Engineer: Which surface of the regulatory protein GemA does this minibinder cover?

Analyst: A mostly helical patch, where two tryptophans lie among small, largely nonpolar residues, with charged ones around the edge. All structures and outcomes here come from prediction, and none has been checked by experiment.

Engineer: The target sequence is: MTDPTRTRDLKLIHIAAKQMAWDENTYRAILERITGNASAADLNAKQRSAVIDEFVRLGWKIKQRKGHRKLGTLPEDRQRLVWKIGAYLADAGRAWAYADGIARRVCKVESVRFCTPEQLHKIVAALEYDQQRRQRKANKTPPEVA

The starting binder is: SSLAERLLRELYAEIDELVDASGGKYSAEQRAEYRQNAASVFAQLKANGASPERLRRAKEVFSEMLREILGQ

Predicted starting complex, target first:
Amino acid sequence: MTDPTRTRDLKLIHIAAKQMAWDENTYRAILERITGNASAADLNAKQRSAVIDEFVRLGWKIKQRKGHRKLGTLPEDRQRLVWKIGAYLADAGRAWAYADGIARRVCKVESVRFCTPEQLHKIVAALEYDQQRRQRKANKTPPEVA
Amino acid sequence: SSLAERLLRELYAEIDELVDASGGKYSAEQRAEYRQNAASVFAQLKANGASPERLRRAKEVFSEMLREILGQ
Repeated sequence: MTDPTRTRDLKLIHIAAKQMAWDENTYRAILERITGNASAADLNAKQRSAVIDEFVRLGWKIKQRKGHRKLGTLPEDRQRLVWKIGAYLADAGRAWAYADGIARRVCKVESVRFCTPEQLHKIVAALEYDQQRRQRKANKTPPEVA
Repeated sequence: SSLAERLLRELYAEIDELVDASGGKYSAEQRAEYRQNAASVFAQLKANGASPERLRRAKEVFSEMLREILGQ
């Protein structure tokens, strides 16, 4: 009975996954990559520490007690942001790699798949700016007198 | 049977396959929403005169997006 950190660590890992808005497959893939095990319950204390450290490196902010901008922390909120990214890319005729490039450049994350909701919001904002620029270029002909 | 209609039908099949594989994770309303979102984008591309290459690229983007949303 000398593992008082186990319960705390598992709670933190669970909270972090929810706040990162990872779906189950992404979460399991990340755990497996770090520890070789897709189940947090089977991790020892050293492995749990490594998981928490990697979550922080991926952008998890430990201190979100007071924050309540939870719109991007639920799986369905993440889906809406990813749908927006896909819609902008399709409209612009750009490949998915374009959004991954934004994630690397702006968020220092390897791909959209690993982005936090906050980082996904930055990608959406970059794509909205790109869309507005494309629309201004398309509308260089003076507007018709209304 | 235009190219846009065929590509959209392929996306519908991908959506259905991923939703069915989820074991009930997604509601019928969510399935309809995902189909409707895809249909809206293709309707806009078609209305804007998108080339066959652009339509195929859009299909590739949406297939990848669906795997991100529904396959995970």

How do they meet?

Analyst: The binder's second helix touches the target's Gln79, Trp83 and Ala87. Its third helix also covers Trp83 and extends over the target's Val82, Gly86, Ala90 and Trp96.

Engineer: The first round mutates the binder with Tyr34Asn in the second helix and Leu70Phe in the third. What happens?

Analyst: Predicted binding is improved, making this the current lead. Asn34 keeps tyrosine's hydrogen bond to the target's Gln79 and adds one to Trp83. Phe70 rests against Gln79, whereas leucine had no consistent contact. Either mutation could be responsible.

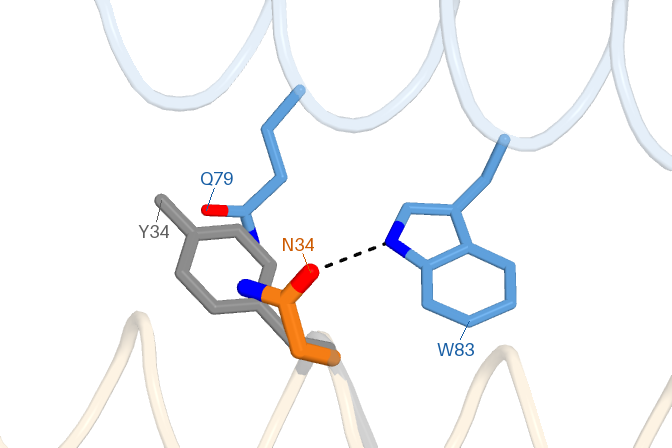
Tyr34Asn by the target's Gln79 and Trp83, with the old binder overlaid on the new pose: old side chain gray, new orange, target residues blue. Throughout, dashed lines are the polar contacts of just the one model drawn; the text counts only contacts that most of the models share.

Engineer: What about Glu33Arg, in the second helix, with Phe70His?

Analyst: The pair ranks lower and is dropped. Glu33 hydrogen-bonded to the target's Gln79, while arginine sits near the like-charged Arg80. His70 and Asn34 also lose touch with Gln79, so reduced contact there may be the cost.

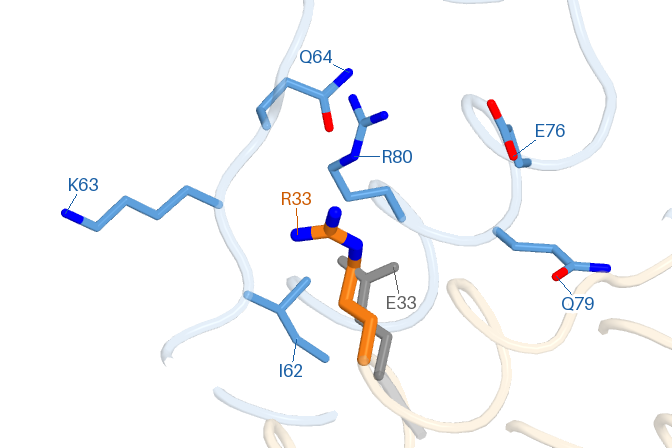
Glu33Arg with target residues including Glu76, Gln79 and Arg80.

Engineer: And Tyr26Phe, in a binder loop?

Analyst: The modelled interaction gets weaker, so tyrosine stays. Both rings only graze the target's Thr5. The binder's Phe70 loses contact with Gln79, but the link to the missing hydroxyl is unclear.

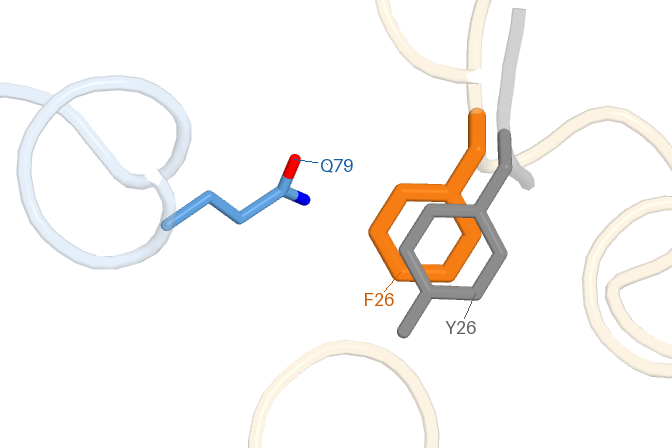
Tyr26Phe shown with the target's Gln79.

Engineer: How do Asn37Phe, Val61Gln and Phe62His fare together?

Analyst: They score far below the current lead, with no reliable pose. Asn37 lay against the target's Trp83, Val61 against Leu89 and Ala95, and Phe62 across Trp83, Gly86 and Ala90. Burying polar groups on this nonpolar surface is plausibly costly, though the new ring at 37 could also interfere.

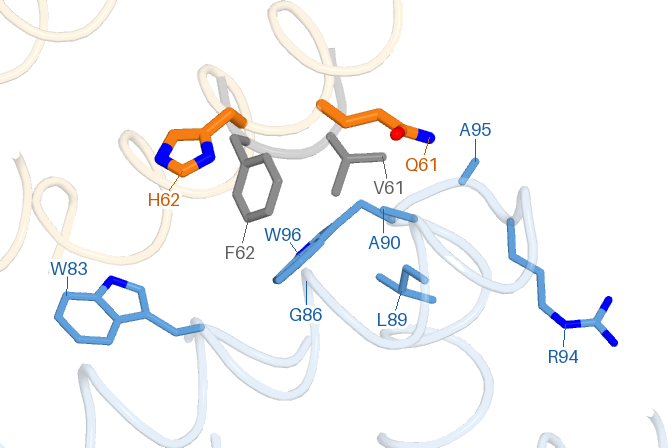
Val61Gln and Phe62His amid the target's Trp83, Gly86, Leu89, Ala90 and Ala95.

Engineer: What does Glu29Thr do in the second helix?

Analyst: Predicted binding is essentially unchanged, and it isn't kept. Both side chains touch the target's Leu12. Threonine removes a like-charge pairing with the target's Glu76, but the binder's Glu68 loses a salt bridge to Arg113, perhaps offsetting that.

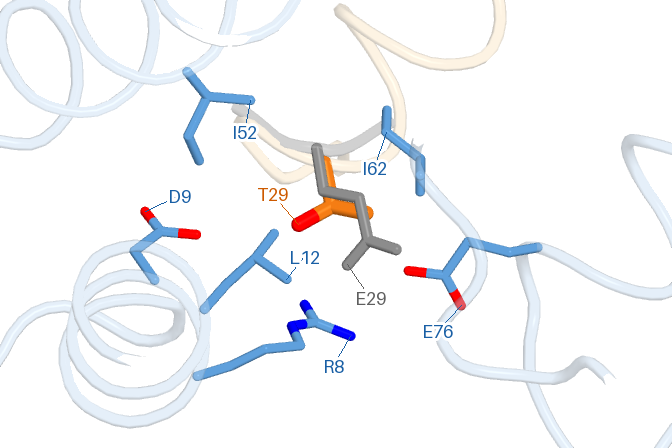
Glu29Thr near the target's Leu12 and Glu76.

Engineer: Next come Val41Ile in the second helix, and Arg54Lys and Ile69Val in the third.

Analyst: This design ranks higher and becomes the current lead. Isoleucine's extra carbon lets it settle against the target's Trp83, which valine only brushed. Val69 keeps the target's Val82 and trades Arg113 for Trp96, while position 54 remains marginal. Better coverage of the tryptophans is a plausible reason, but the mutations aren't separated.

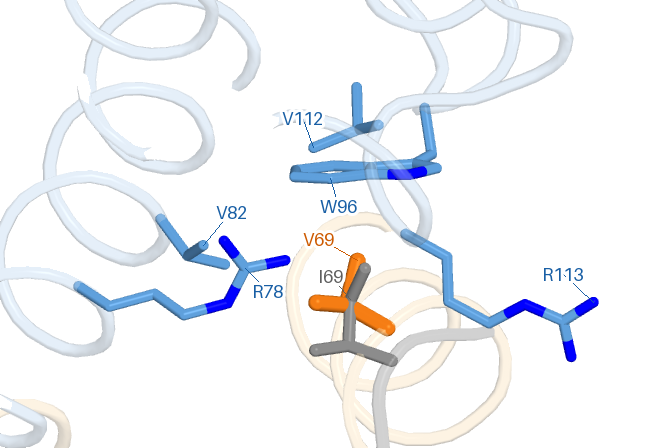
Ile69Val among the target's Val82, Trp96 and Arg113.

Engineer: What about Glu33Arg with Arg35Lys?

Analyst: They rank level with the current lead, which stays. Glutamate and arginine at 33 both touch the target's Glu76, and neither residue at 35 makes lasting contact. Asn34 loses its hydrogen bond to the target's Gln79 at no evident net cost.

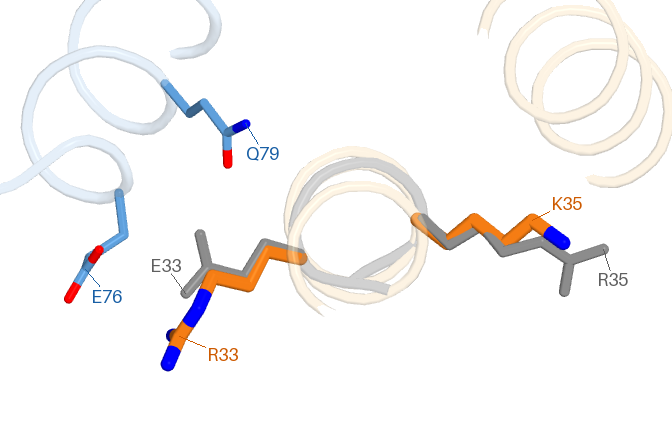
Glu33Arg and Arg35Lys by the target's Glu76 and Gln79, with the old binder overlaid on the new pose.

Engineer: And Ala38Val, in the second helix?

Analyst: Predicted binding is reduced, so alanine remains. Both touch the target's Trp83, but the binder's Val69 loses Trp96. A branched side chain may be too bulky here, nudging the helices out of their fit.

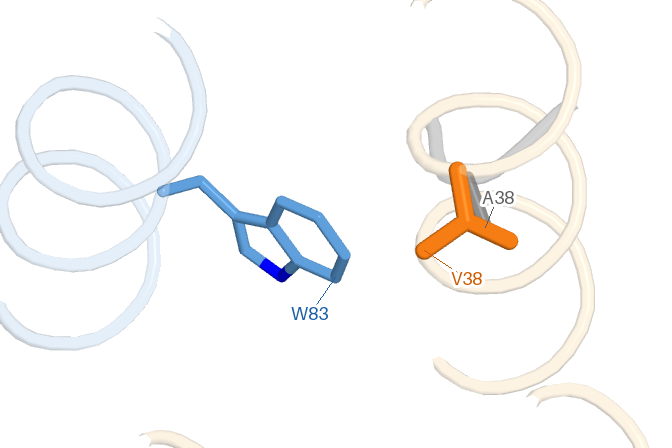
Ala38Val against the target's Trp83, with the old binder overlaid on the new pose.

Engineer: How does the loop mutation Ser27Gly turn out?

Analyst: It scores below the current lead and is discarded. Both residues just skim the target near Asp9. The loop backbone gains hydrogen bonds to the target's Arg8, but the second helix loses contacts with Glu76 and Gln79. Glycine's flexibility may unsettle the start of that helix.

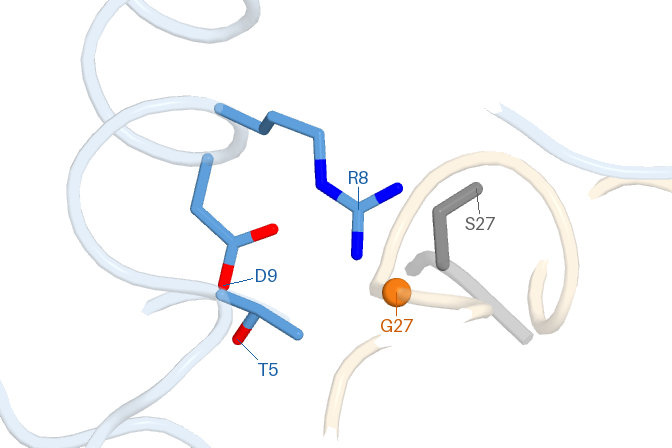
Ser27Gly near the target's Thr5, Arg8 and Asp9.

Engineer: What of Arg57Asn and Phe70Tyr, both in the third helix?

Analyst: The modelled interaction holds about steady, and neither is kept. Arg57 hardly reached the target's Gly93, whereas asparagine touches it and hydrogen-bonds to the backbone of Arg94. Tyr70 retains the target's Gln79 but loses Val82, so gain and loss may cancel.

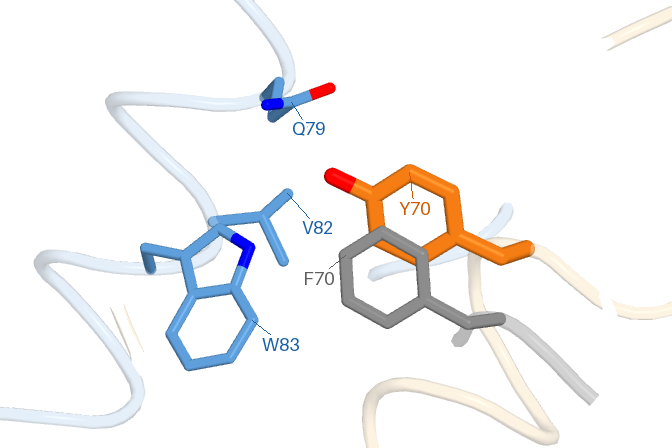
Phe70Tyr with the target's Gln79, Val82 and Trp83.

Engineer: And Phe62Leu on its own?

Analyst: The modelled interaction gets stronger, giving a new current lead. Leucine keeps the target's Trp83 and Gly86 and gives up Ala87, while the binder's Ala58 and Val61 now reach Ala90. A smaller hydrophobic side chain probably lets the helix sit closer. The binder's Glu33 also gains a salt bridge to Arg80.

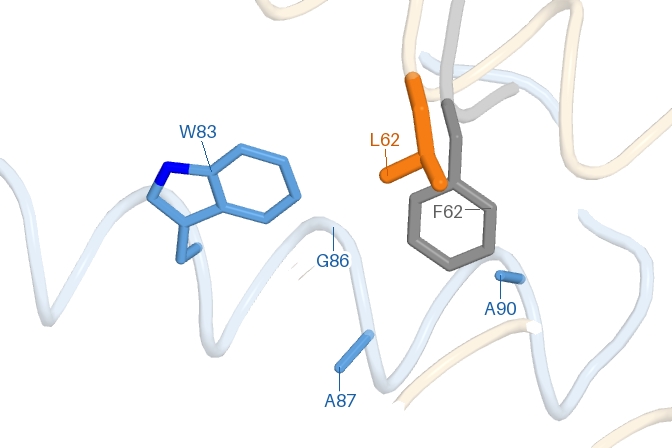
Phe62Leu facing the target's Trp83, Gly86, Ala87 and Ala90.

Engineer: What happens with Leu62His and Leu66Trp?

Analyst: Predicted binding is sharply reduced, with no dependable pose, so both are dropped. Leu62 covered the target's Trp83 and Gly86, and Leu66 only grazed Trp83. Histidine may be too polar, tryptophan too large, or both.

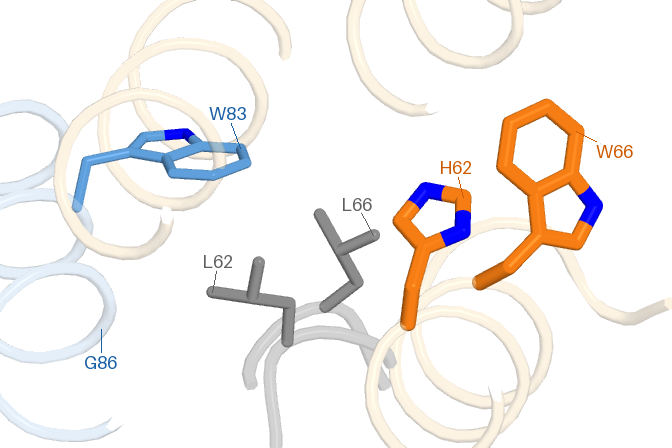
Leu62His and Leu66Trp by the target's Trp83 and Gly86, overlaid on the earlier design's pose.

Engineer: Now Glu33Arg comes with Glu64Gln, in the third helix.

Analyst: That pair scores above the current lead and replaces it. The contacts don't explain why: position 33 gives up its salt bridge to the target's Arg80, and Gln64 touches Trp96 just as glutamate did. Losing a charge beside that ring may help. Arg33 has now accompanied a loss, a tie and a gain, so its own effect is uncertain.

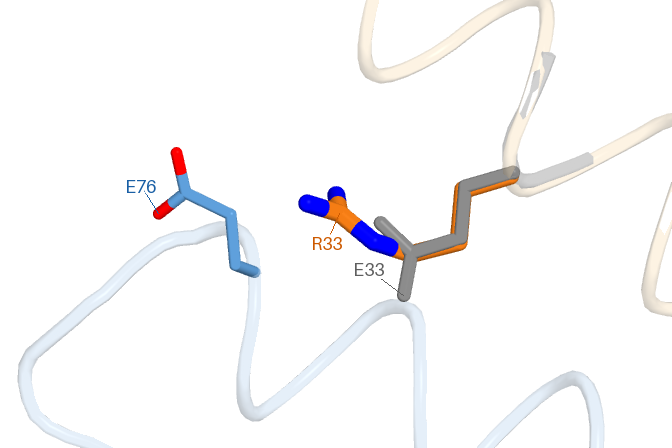
Glu33Arg near the target's Glu76, with the old binder overlaid on the new pose.

Engineer: What about Leu62Glu with Glu68Arg?

Analyst: They rank far lower, without a trustworthy pose, and are set aside. Glutamate would bury a charge where leucine met the target's Trp83 and Gly86. Glu68 only brushed the target's Trp96 and Arg113, and arginine there might repel the latter.

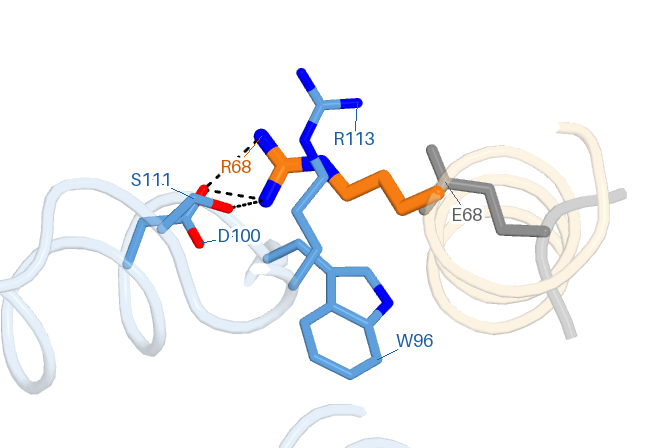
Glu68Arg with the target's Trp96, Asp100, Ser111 and Arg113.

Engineer: And Ala38Tyr with Gln72His, at the binder's tail?

Analyst: The modelled interaction gets much weaker, so the current lead stands. His72 keeps glutamine's contact with the target's Arg113 and adds a hydrogen bond. Tyr38 still touches the target's Trp83, but Asn34 loses its hydrogen bond there, Val69 loses Trp96, and Phe70 loses Gln79. Crowding at 38 would fit the valine result, though it isn't isolated here.

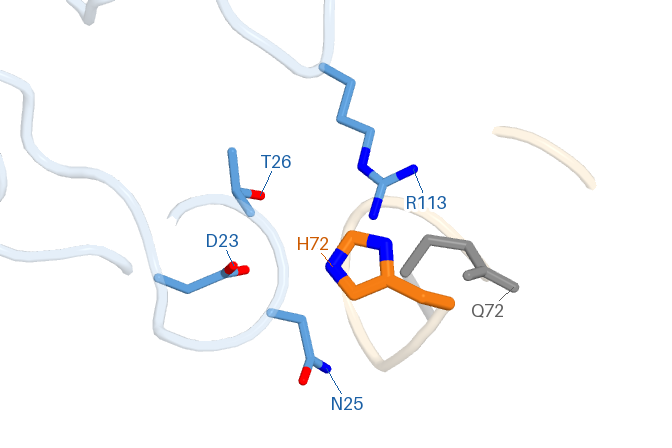
Gln72His near the target's Asn25 and Arg113.

Engineer: How do Ile41Trp and Gln72Thr compare?

Analyst: They score well below the current lead and aren't retained. Ile41 bridged the target's Trp83 and Ala87, whereas tryptophan lies over Ala87 and Asp91. Thr72 leaves the target's Arg113, and the binder's Val61 loses Ala95 and Trp96. The large ring may be prying the surfaces apart.

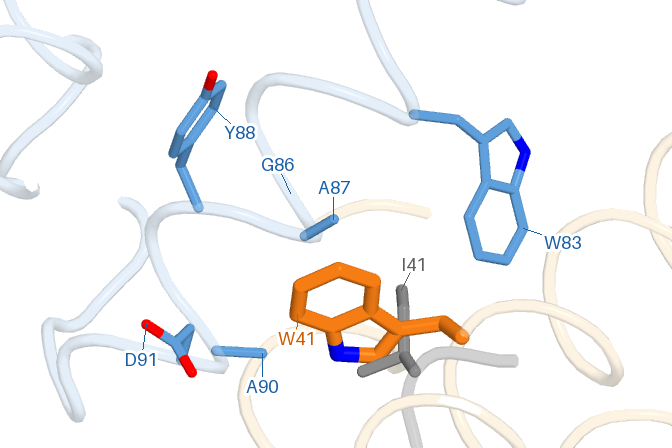
Ile41Trp with the target's Trp83, Ala87 and Asp91.

Engineer: What about Lys25Arg, in a loop, with Ile41Leu and Lys54Tyr?

Analyst: Predicted binding is reduced, and all three are dropped. The pose shifts. Arg25 reaches the target's Glu24 and Asn25, which lysine didn't, but nears the like-charged Arg28. Tyr54 keeps lysine's hydrogen bond to the target's Asp91 backbone and adds one to its side chain. However, Leu41 loses the target's Trp83, and Ala58 and Val61 lose Ala90. Gains at the rim apparently don't repay lost central packing.

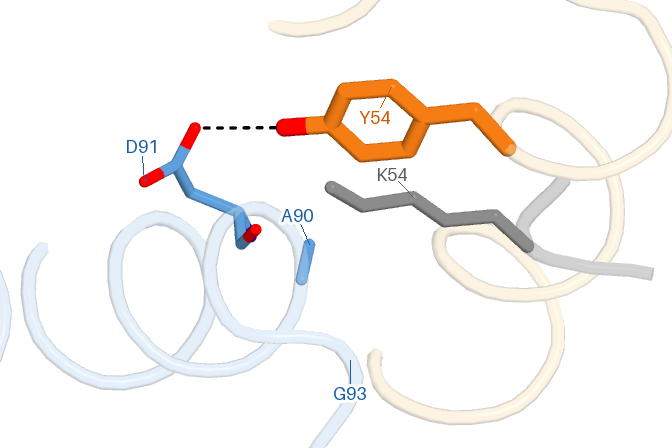
Lys54Tyr by the target's Ala90, Asp91 and Gly93.

Engineer: And Lys54Arg, Val61Pro and Leu62Asp?

Analyst: That design ranks far lower, yields no credible pose, and is discarded. Lys54 bonded to the target's Asp91, Val61 nestled among Leu89, Ala90, Ala95 and Trp96, and Leu62 covered Trp83 and Gly86. Proline tends to break helices and aspartate is costly to bury, making them likelier causes than arginine, which earlier leads carried.

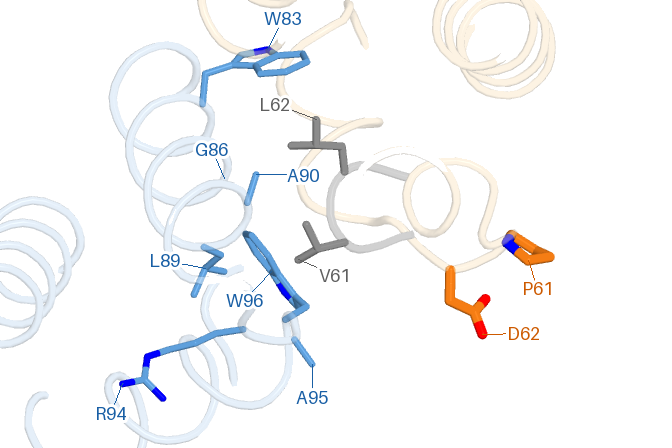
Val61Pro and Leu62Asp by the target's Trp83, Gly86, Leu89 and Trp96, overlaid on the earlier design's pose.

Engineer: What does Gln72Arg do?

Analyst: Predicted binding is about the same, so glutamine stays. It rested against the target's Arg113, which arginine scarcely reaches, suggesting that this contact matters little.

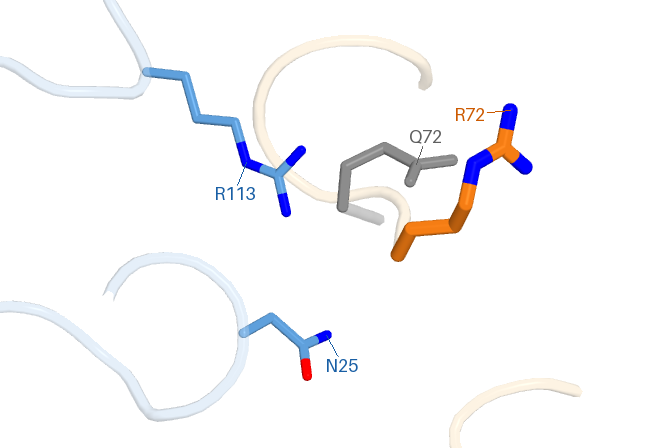
Gln72Arg near the target's Asn25 and Arg113.

Engineer: Which design comes out best overall?

Analyst: The one carrying Glu33Arg, Tyr34Asn, Val41Ile, Arg54Lys, Phe62Leu, Glu64Gln, Ile69Val and Leu70Phe. It ranks far above the start, with a confidently predicted interface. Its sequence is: SSLAERLLRELYAEIDELVDASGGKYSAEQRARNRQNAASIFAQLKANGASPEKLRRAKEVLSQMLREVFGQ

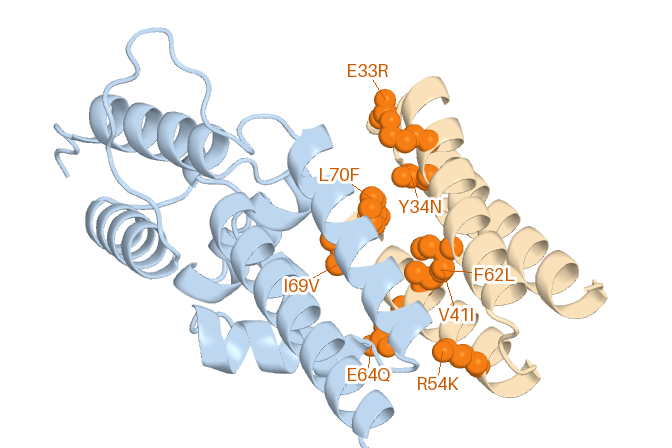
The final complex, with the target pale blue, the binder pale orange, and side chains that differ from the start as orange spheres.

Engineer: So what does this target want from a binder?

Analyst: The predictions favor close, mostly nonpolar packing around its two tryptophans. The target's Trp83 is surrounded by the binder's Asn34, Asn37, Ala38, Ile41, Leu62, Met65 and Phe70, with Asn34 supplying a hydrogen bond. The target's Trp96 meets the binder's Val61, Gln64, Met65 and Val69.

Size matters. On the binder, single mutations favor alanine over valine at 38 and leucine over phenylalanine at 62, opposite the target's Gly86. Combined mutations point less firmly to isoleucine at 41, valine at 61 and 69, and an aromatic ring at 70. Positions 29 and 72 look more tolerant, while the loop's Tyr26 and Ser27 are best retained despite their slight contact.

The predictions argue against bulk at 38, tryptophan at 41, polar or charged residues at 61 and 62, and proline in the third helix, although most of these came alongside other mutations. They also discourage adding hydrogen bonds at the rim at the expense of packing on the tryptophans.